User: The target is the dinitrogenase iron-molybdenum cofactor biosynthesis protein from Dethiosulfovibrio.

Target sequence: MKIAFPVENGLICPHFGHAPEFVFVEIKDGVQGKRETETPPKHEPGVLPRWLKENGTDVLVSGGLGSRASEILVSQGIQVITGVTGPIDQAIAKLIDGELKGTGSLCSHDHGDCDH

Starting nanobody, numbered sequentially: QVQLQESGGGLVQAGGSLRLSCAASGRTDHLNSMGWFRQAPGKEREFVAAIILLKGSTKYVDSVKGRFTISRDNSKNTVYLEMNSLKPEDTAVYYCGAALPGSGGGYEPSEYAYWGQGTQVTVSS

This is the structural model for those sequences.
Amino acid sequence: MKIAFPVENGLICPHFGHAPEFVFVEIKDGVQGKRETETPPKHEPGVLPRWLKENGTDVLVSGGLGSRASEILVSQGIQVITGVTGPIDQAIAKLIDGELKGTGSLCSHDHGDCDH
Amino acid sequence: QVQLQESGGGLVQAGGSLRLSCAASGRTDHLNSMGWFRQAPGKEREFVAAIILLKGSTKYVDSVKGRFTISRDNSKNTVYLEMNSLKPEDTAVYYCGAALPGSGGGYEPSEYAYWGQGTQVTVSS
């Protein structure tokens, strides 16, 4: 399982489309594997969801996400968890233990914060 | 997206054993957990047991600890509930559920996105 996090200063970014970096973490049999940090492409309609798919992303964990971006990600087979804050290591530990809970929050704005 | 099929229910005398199976099909590759819930007539659906698919850890309601065992096959597409030392109060419809990541700890019915049709377990005295 490969998990993507939009990240700023080691924290899960509240704005999917504004994140300066994405961290990709592989998890197998409850064990954390390879971790990679990537700079995302420029934020244009549909670009980030396709980029996440091309990186082999299975799950996206974010603070915020637009409803349109969410629809695109789900249509590509990417599971989406929103309303998650704090350090990525805390979220990873909770995910492995099956206890991670997102609020399911979606943004209504189109530019920079949310939906395309 | 995910279909769940329970089997293995039936009639058994108190002190007896049954093994329930839940086969998952469809998009099963990113499930968080699979669990068993039960519903007796006039009661709410209650948690029985769950397995966390990433880690393989298990959870049980206190009333079944030491009597019931949840497990999965090597494919991780089938989950079992081995029920031993059955009591009349275990009589219920048993439902298999599957939860997506980010839904919570797996103890509440509201955390499960997919459900099977249920299988009746009847324990006679």

Expert: Every structure and outcome here is a computed prediction, with no lab measurement behind it.

User: The first step is H30K+P101W+S103T. Binder H30 hydrogen-bonds to target D58 and Q79, P101 rests on Q79, and S103 grazes the target. How do you rate it?

Expert: Harmful, most likely. K30 bonds to target G77's backbone instead, while W101 lies against M1 and Q79. Losing histidine's contacts may outweigh what tryptophan adds.

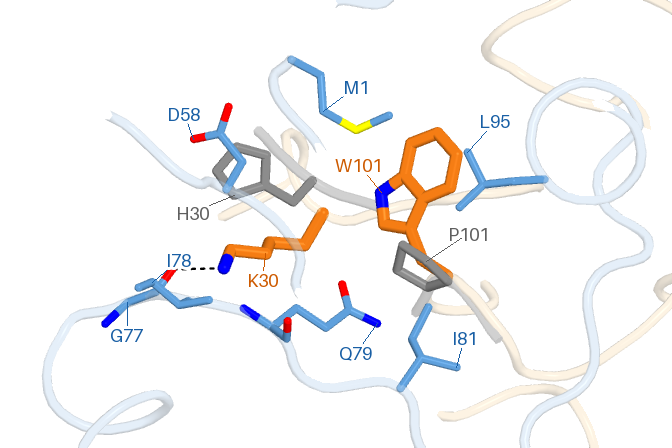
H30K and P101W near target M1, D58 and Q79, with old side chains gray, new ones orange and target residues blue. Dashes in these pictures mark polar contacts in a single prediction; the discussion ignores those that don't recur across predictions.

User: Binder I52 sits against target G98. Is the binder improved by H30S+I52R?

Expert: It appears not; predicted binding worsens. No reliable pose emerges, so contacts cannot show which change is responsible.

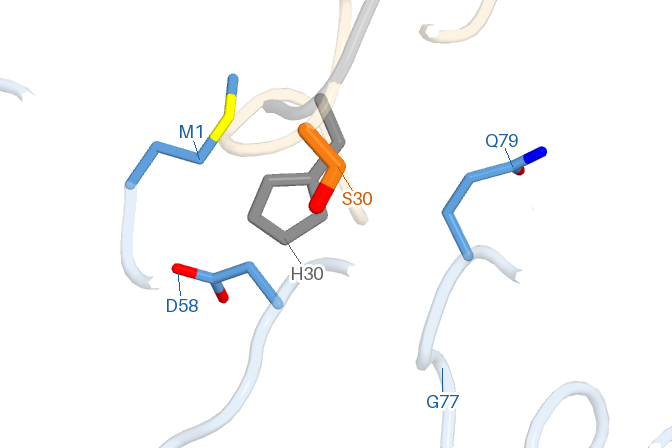
H30S near target M1, D58, G77 and Q79.

User: L31H+I52Y replaces that isoleucine again, plus a leucine with no lasting contact. Does affinity rise or fall?

Expert: It is predicted to fall, and the binder's placement is uncertain. Tyrosine could be too bulky beside target G98, but that is a guess.

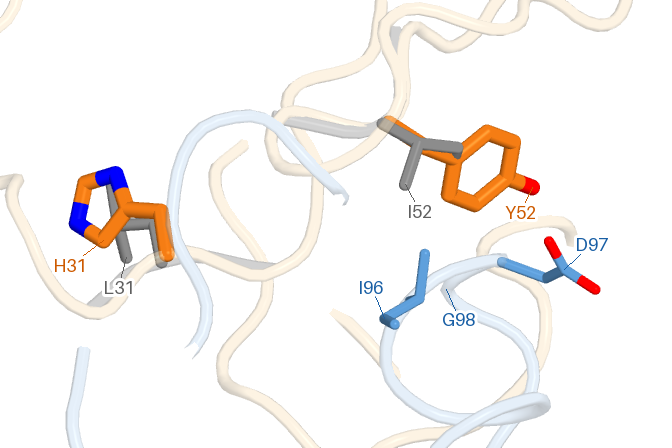
I52Y and L31H with target I96, D97 and G98.

User: Rate R27K+N32V+L100F. Binder R27 bonds to target G77's backbone, N32 brushes L95 and G98, and binder L100 brushes Q79.

Expert: Probably harmful. The complex is too uncertain to explain why, though lysine has less reach and fewer hydrogen-bond donors than arginine.

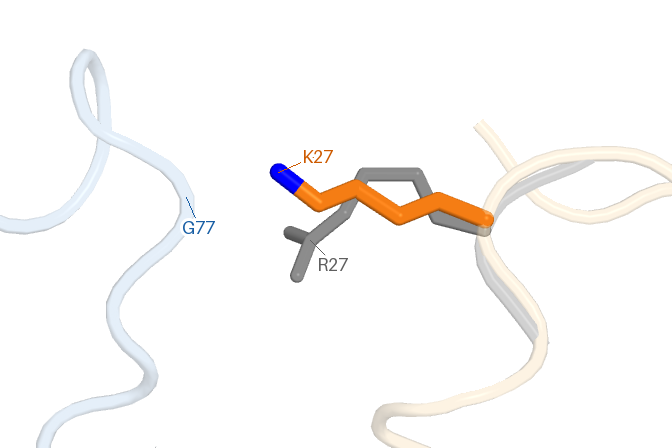
R27K near target G77, with the variant laid onto the earlier design's pose.

User: Does R27Y+I52T+K55R improve the binder? Its K55 lies along target I96 and forms a salt bridge with D97.

Expert: Apparently not; modelled binding weakens. Arginine keeps the positive charge, but without a dependable pose its effect is unclear.

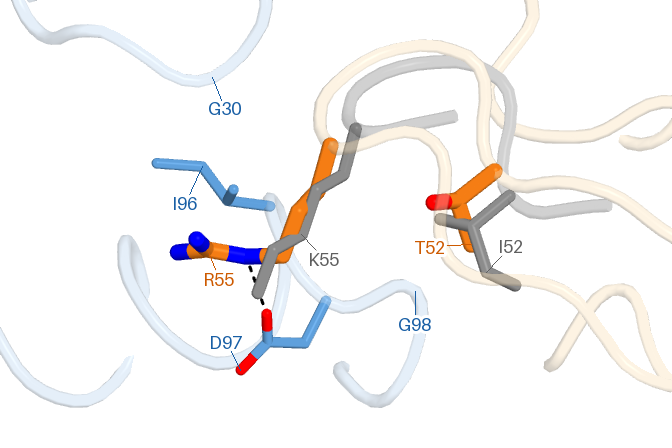
K55R and I52T near target I96, D97 and G98.

User: In CDR3, P101 rests on target Q79 and S103 skims target L100 and K101. Does P101L+S103R lose or gain affinity?

Expert: It gains a great deal in the prediction and becomes the baseline. Binder L101 packs against target M1, Q79 and L95 and forms a backbone hydrogen bond to Q79, while R103 pairs backbones with target L100. Binder N32 gains a bond to G98, though H30 loses its bond to D58. Leucine plausibly suits this greasy patch and supplies the backbone NH proline lacks, but the changes share the credit.

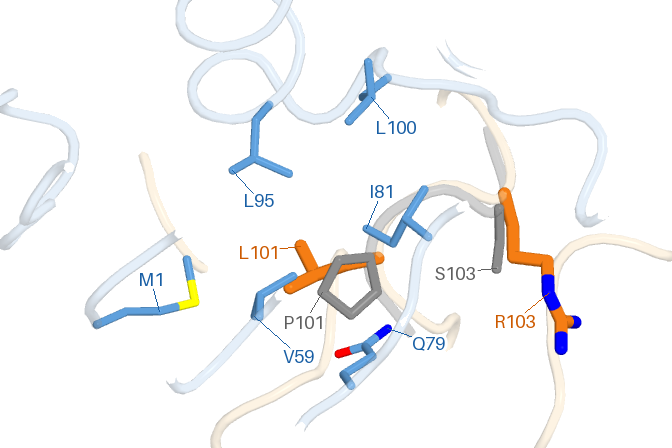
P101L and S103R near target M1, Q79, L95 and L100.

User: How would you rate H30F+I52N+L101I? Binder H30 now leans on target Q79, I52 on G98, and L101 on the patch just described.

Expert: Very harmful, most likely, with no trustworthy pose. Isoleucine branches closer to the backbone than leucine and may fit poorly, but either other change could be responsible.

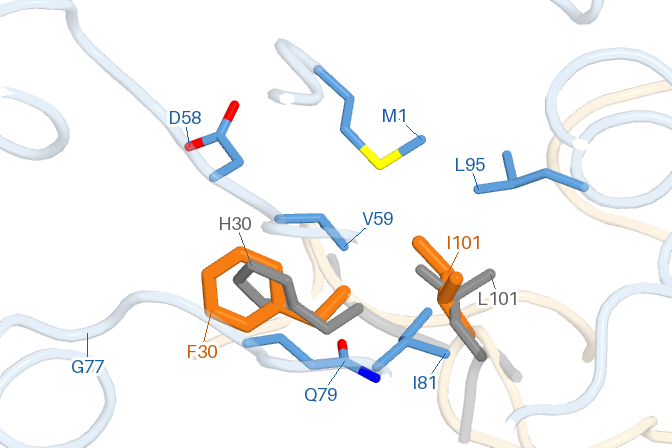
L101I and H30F near target M1, D58, Q79 and L95.

User: Is L54Q+K59N an improvement? Binder L54 touches target M1 and L95 and pairs backbones with G30, while K59 forms a salt bridge with E99.

Expert: It appears not; predicted binding is about the same, so the baseline stays. Q54 touches target M1 and I96 and bonds to the D29 and G30 backbones, while binder R27 gains a salt bridge with D58. These gains may offset losing the E99 bridge and R103's backbone bond.

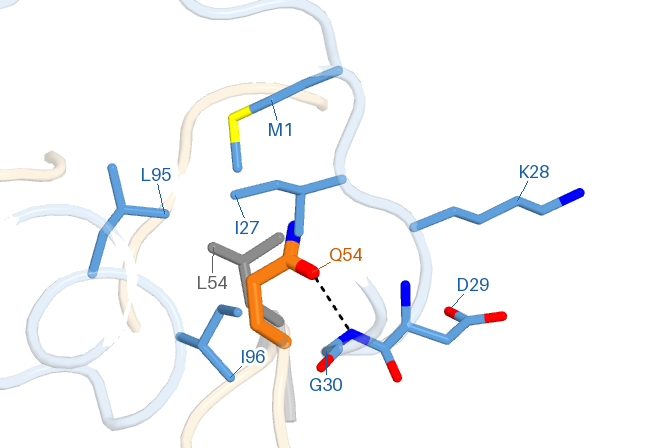
L54Q near target M1, D29, G30, L95 and I96.

User: Binder H30 touches target Q79, I52 touches G98, and G104 pairs backbones with target L100. Which way does H30Q+I52R+G104S move affinity?

Expert: Sharply down, by prediction. Q30 bonds to target G77, and R52 to G98 and E99. However, binder K59 loses E99, L101 leaves L95, and both R103 and S104 lack the backbone bond to target L100. That tight approach may need glycine at 104.

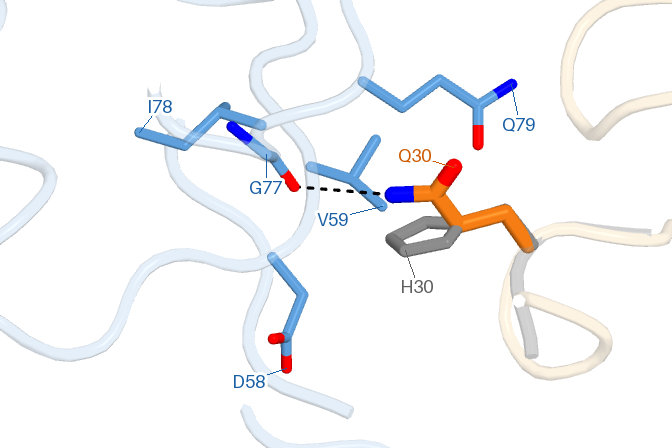
H30Q near target D58, G77 and Q79.

User: Rate I52P+L54M+L101S. Binder I52 meets target G98, while both leucines meet M1 and L95.

Expert: Most likely very harmful. No convincing pose forms. Serine would give up hydrophobic packing, and proline could distort CDR2.

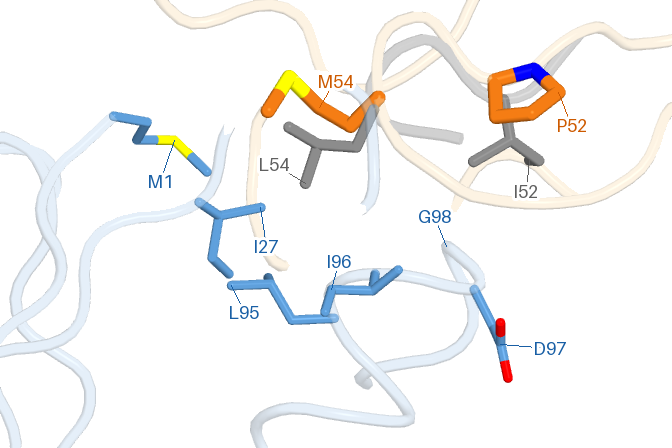
L54M and I52P near target M1, L95 and G98, with the variant laid onto the earlier design's pose.

User: Does L54S+L100Q+G102H help? Besides L54's contacts with target M1 and L95, binder L100 grazes Q79, and binder G102 pairs backbones with target G102.

Expert: It appears not; predicted binding is far worse and the pose unresolved. Histidine might crowd the backbone pairing, and serine is too short to cover what leucine does.

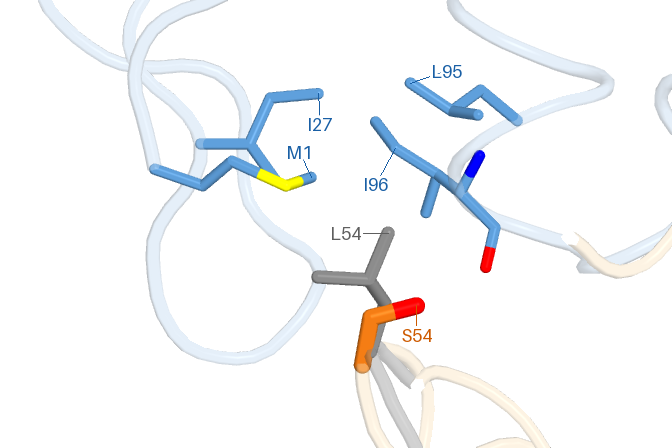
L54S near target M1, I27, L95 and I96, with the variant laid onto the earlier design's pose.

User: Binder H30 touches target Q79, and L53 has no stable contact. Does H30F+L53G lose or gain affinity?

Expert: It gains predicted affinity and becomes the baseline. F30 spreads across target M1, D58, V59 and Q79. G53 skims the stretch from L95 to G98, and binder L54 gains packing on I27 and backbone bonds to L95 and I96. Binder K59 loses E99, and L101 loses L95. The ring probably covers more surface while glycine lets CDR2 settle closer. H30F also appears in an unfavorable combination, so its neighbors seem to matter.

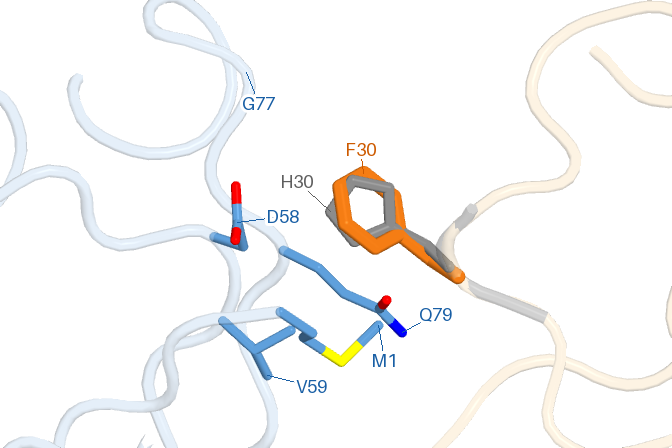
H30F near target M1, D58, V59 and Q79.

User: What is your rating of L31F+A99G+E111S? None of these binder residues touches the target steadily.

Expert: Very harmful, most likely. Their replacements make no steady contact either, but the pose shifts. Binder R27 loses its bond to target G77, and N32 trades G98 for L95. Altered loop support is a possible cause.

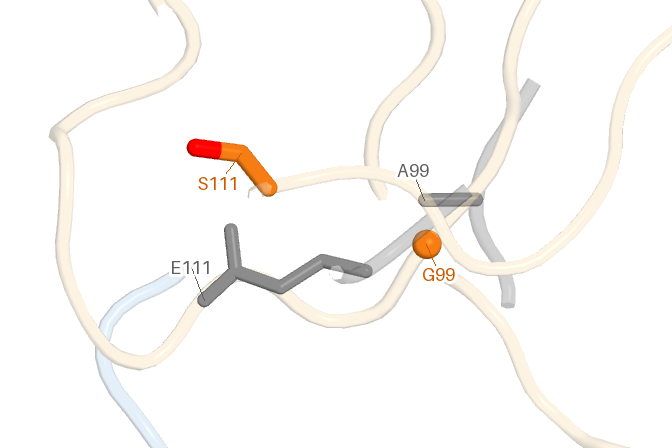
A99G and E111S, with no target residue close enough to be drawn.

User: Is the binder improved by F30L+I52L+G105R? Its F30 covers target M1, D58, V59 and Q79, I52 touches G98, and G105 brushes G98 and E99.

Expert: It appears not; modelled binding drops steeply. L30 keeps only Q79, L52 loses contact, and binder D29 ends up near the like-charged target D58. R105's new salt bridge with E99 seemingly cannot make up for the lost packing and likely repulsion.

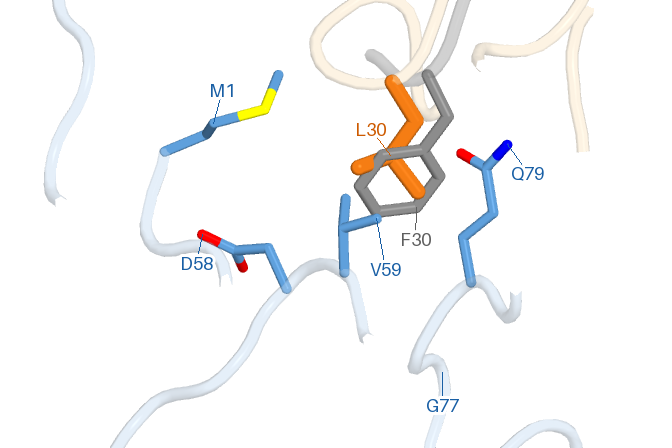
F30L near target M1, D58, V59 and Q79.

User: Binder R27 bonds to target G77, G53 skims L95 through G98, and L101 touches M1 and bonds to Q79. Does R27N+G53I+L101V raise or lower affinity?

Expert: It lowers predicted affinity greatly. N27 and I53 hold no steady contact, and V101 moves to target I81 and L95. Binder K59 regains E99, but L54 and K55 lose their backbone bonds to the L95–I96 stretch. That fits the idea that bulk at 53 holds CDR2 away.

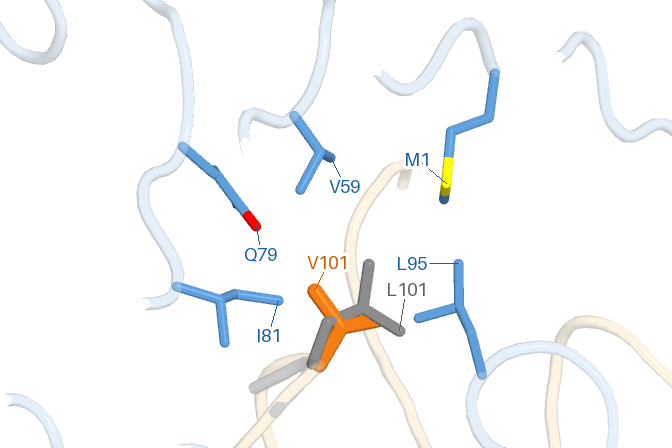
L101V near target M1, Q79, I81 and L95.

User: Rate D29S+L31F+A113D. Binder D29 grazes target M1, while L31 and A113 have no lasting contact.

Expert: Beneficial, most likely, and it becomes the baseline. S29 only brushes target Q79, and F31 and D113 make no steady contact. Binder F30 gains a backbone bond to Q79, while L101 loses its own and packs against V59 and I81. R27 releases G77, and I52 leaves G98. Removing a negative charge near target D58 may help, but the contacts do not isolate a cause.

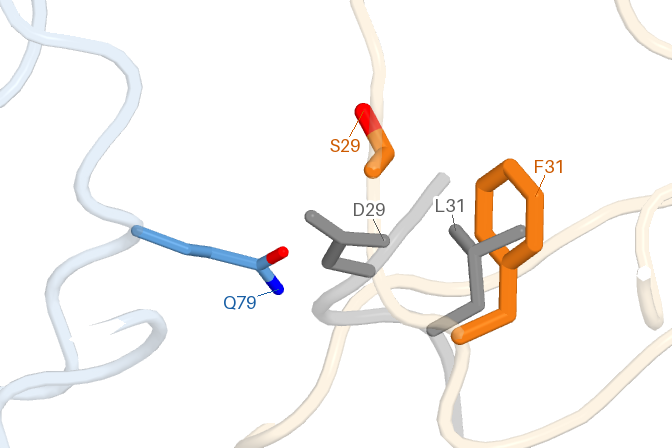
D29S and L31F near target Q79, with the old binder laid onto the new pose.

User: Which design is best overall?

Expert: The current baseline, D29S+H30F+L31F+L53G+P101L+S103R+A113D, which has a confidently modelled interface and is predicted to bind far better than the start.

Its sequence: QVQLQESGGGLVQAGGSLRLSCAASGRTSFFNSMGWFRQAPGKEREFVAAIIGLKGSTKYVDSVKGRFTISRDNSKNTVYLEMNSLKPEDTAVYYCGAALLGRGGGYEPSEYDYWGQGTQVTVSS

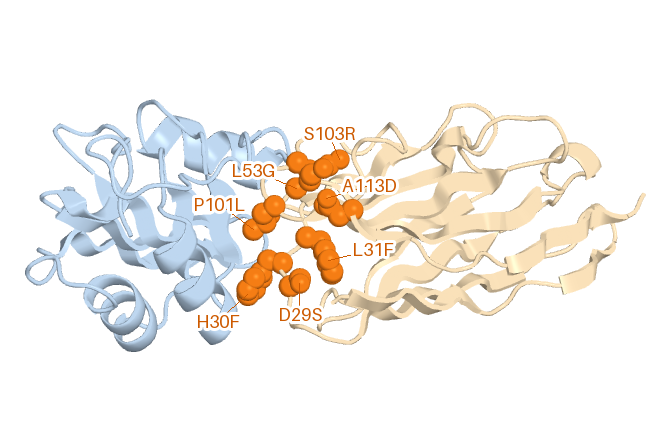
The whole final complex, with the target pale blue, the binder pale orange and side chains that differ from the start as orange spheres.

User: What does this target want from a binder?

Expert: The predictions favor hydrophobic packing bordered by backbone hydrogen bonds. Binder F30 covers target M1, D58 and V59, L101 meets V59, I81 and L95, and L54 meets M1, I27, L95 and I96, although glutamine at 54 is tolerated alongside K59N.

They also favor glycine at binder 53, 102, 104 and 105, apparently letting the loops lie close to target L95 through G102. Binder R27 and N32 bond to the backbones of target V74 and G98, while K55 and framework K76 pair with target D97 and D29.

Since every step combines changes, the cautions are inferences. Avoid smaller side chains at binder 30, isoleucine, valine or serine at 101, bulk at those glycines, and negative charge near target D58. Every step replacing I52 fares worse, and gaining a salt bridge to target E99 does not appear to repay lost packing or backbone bonds.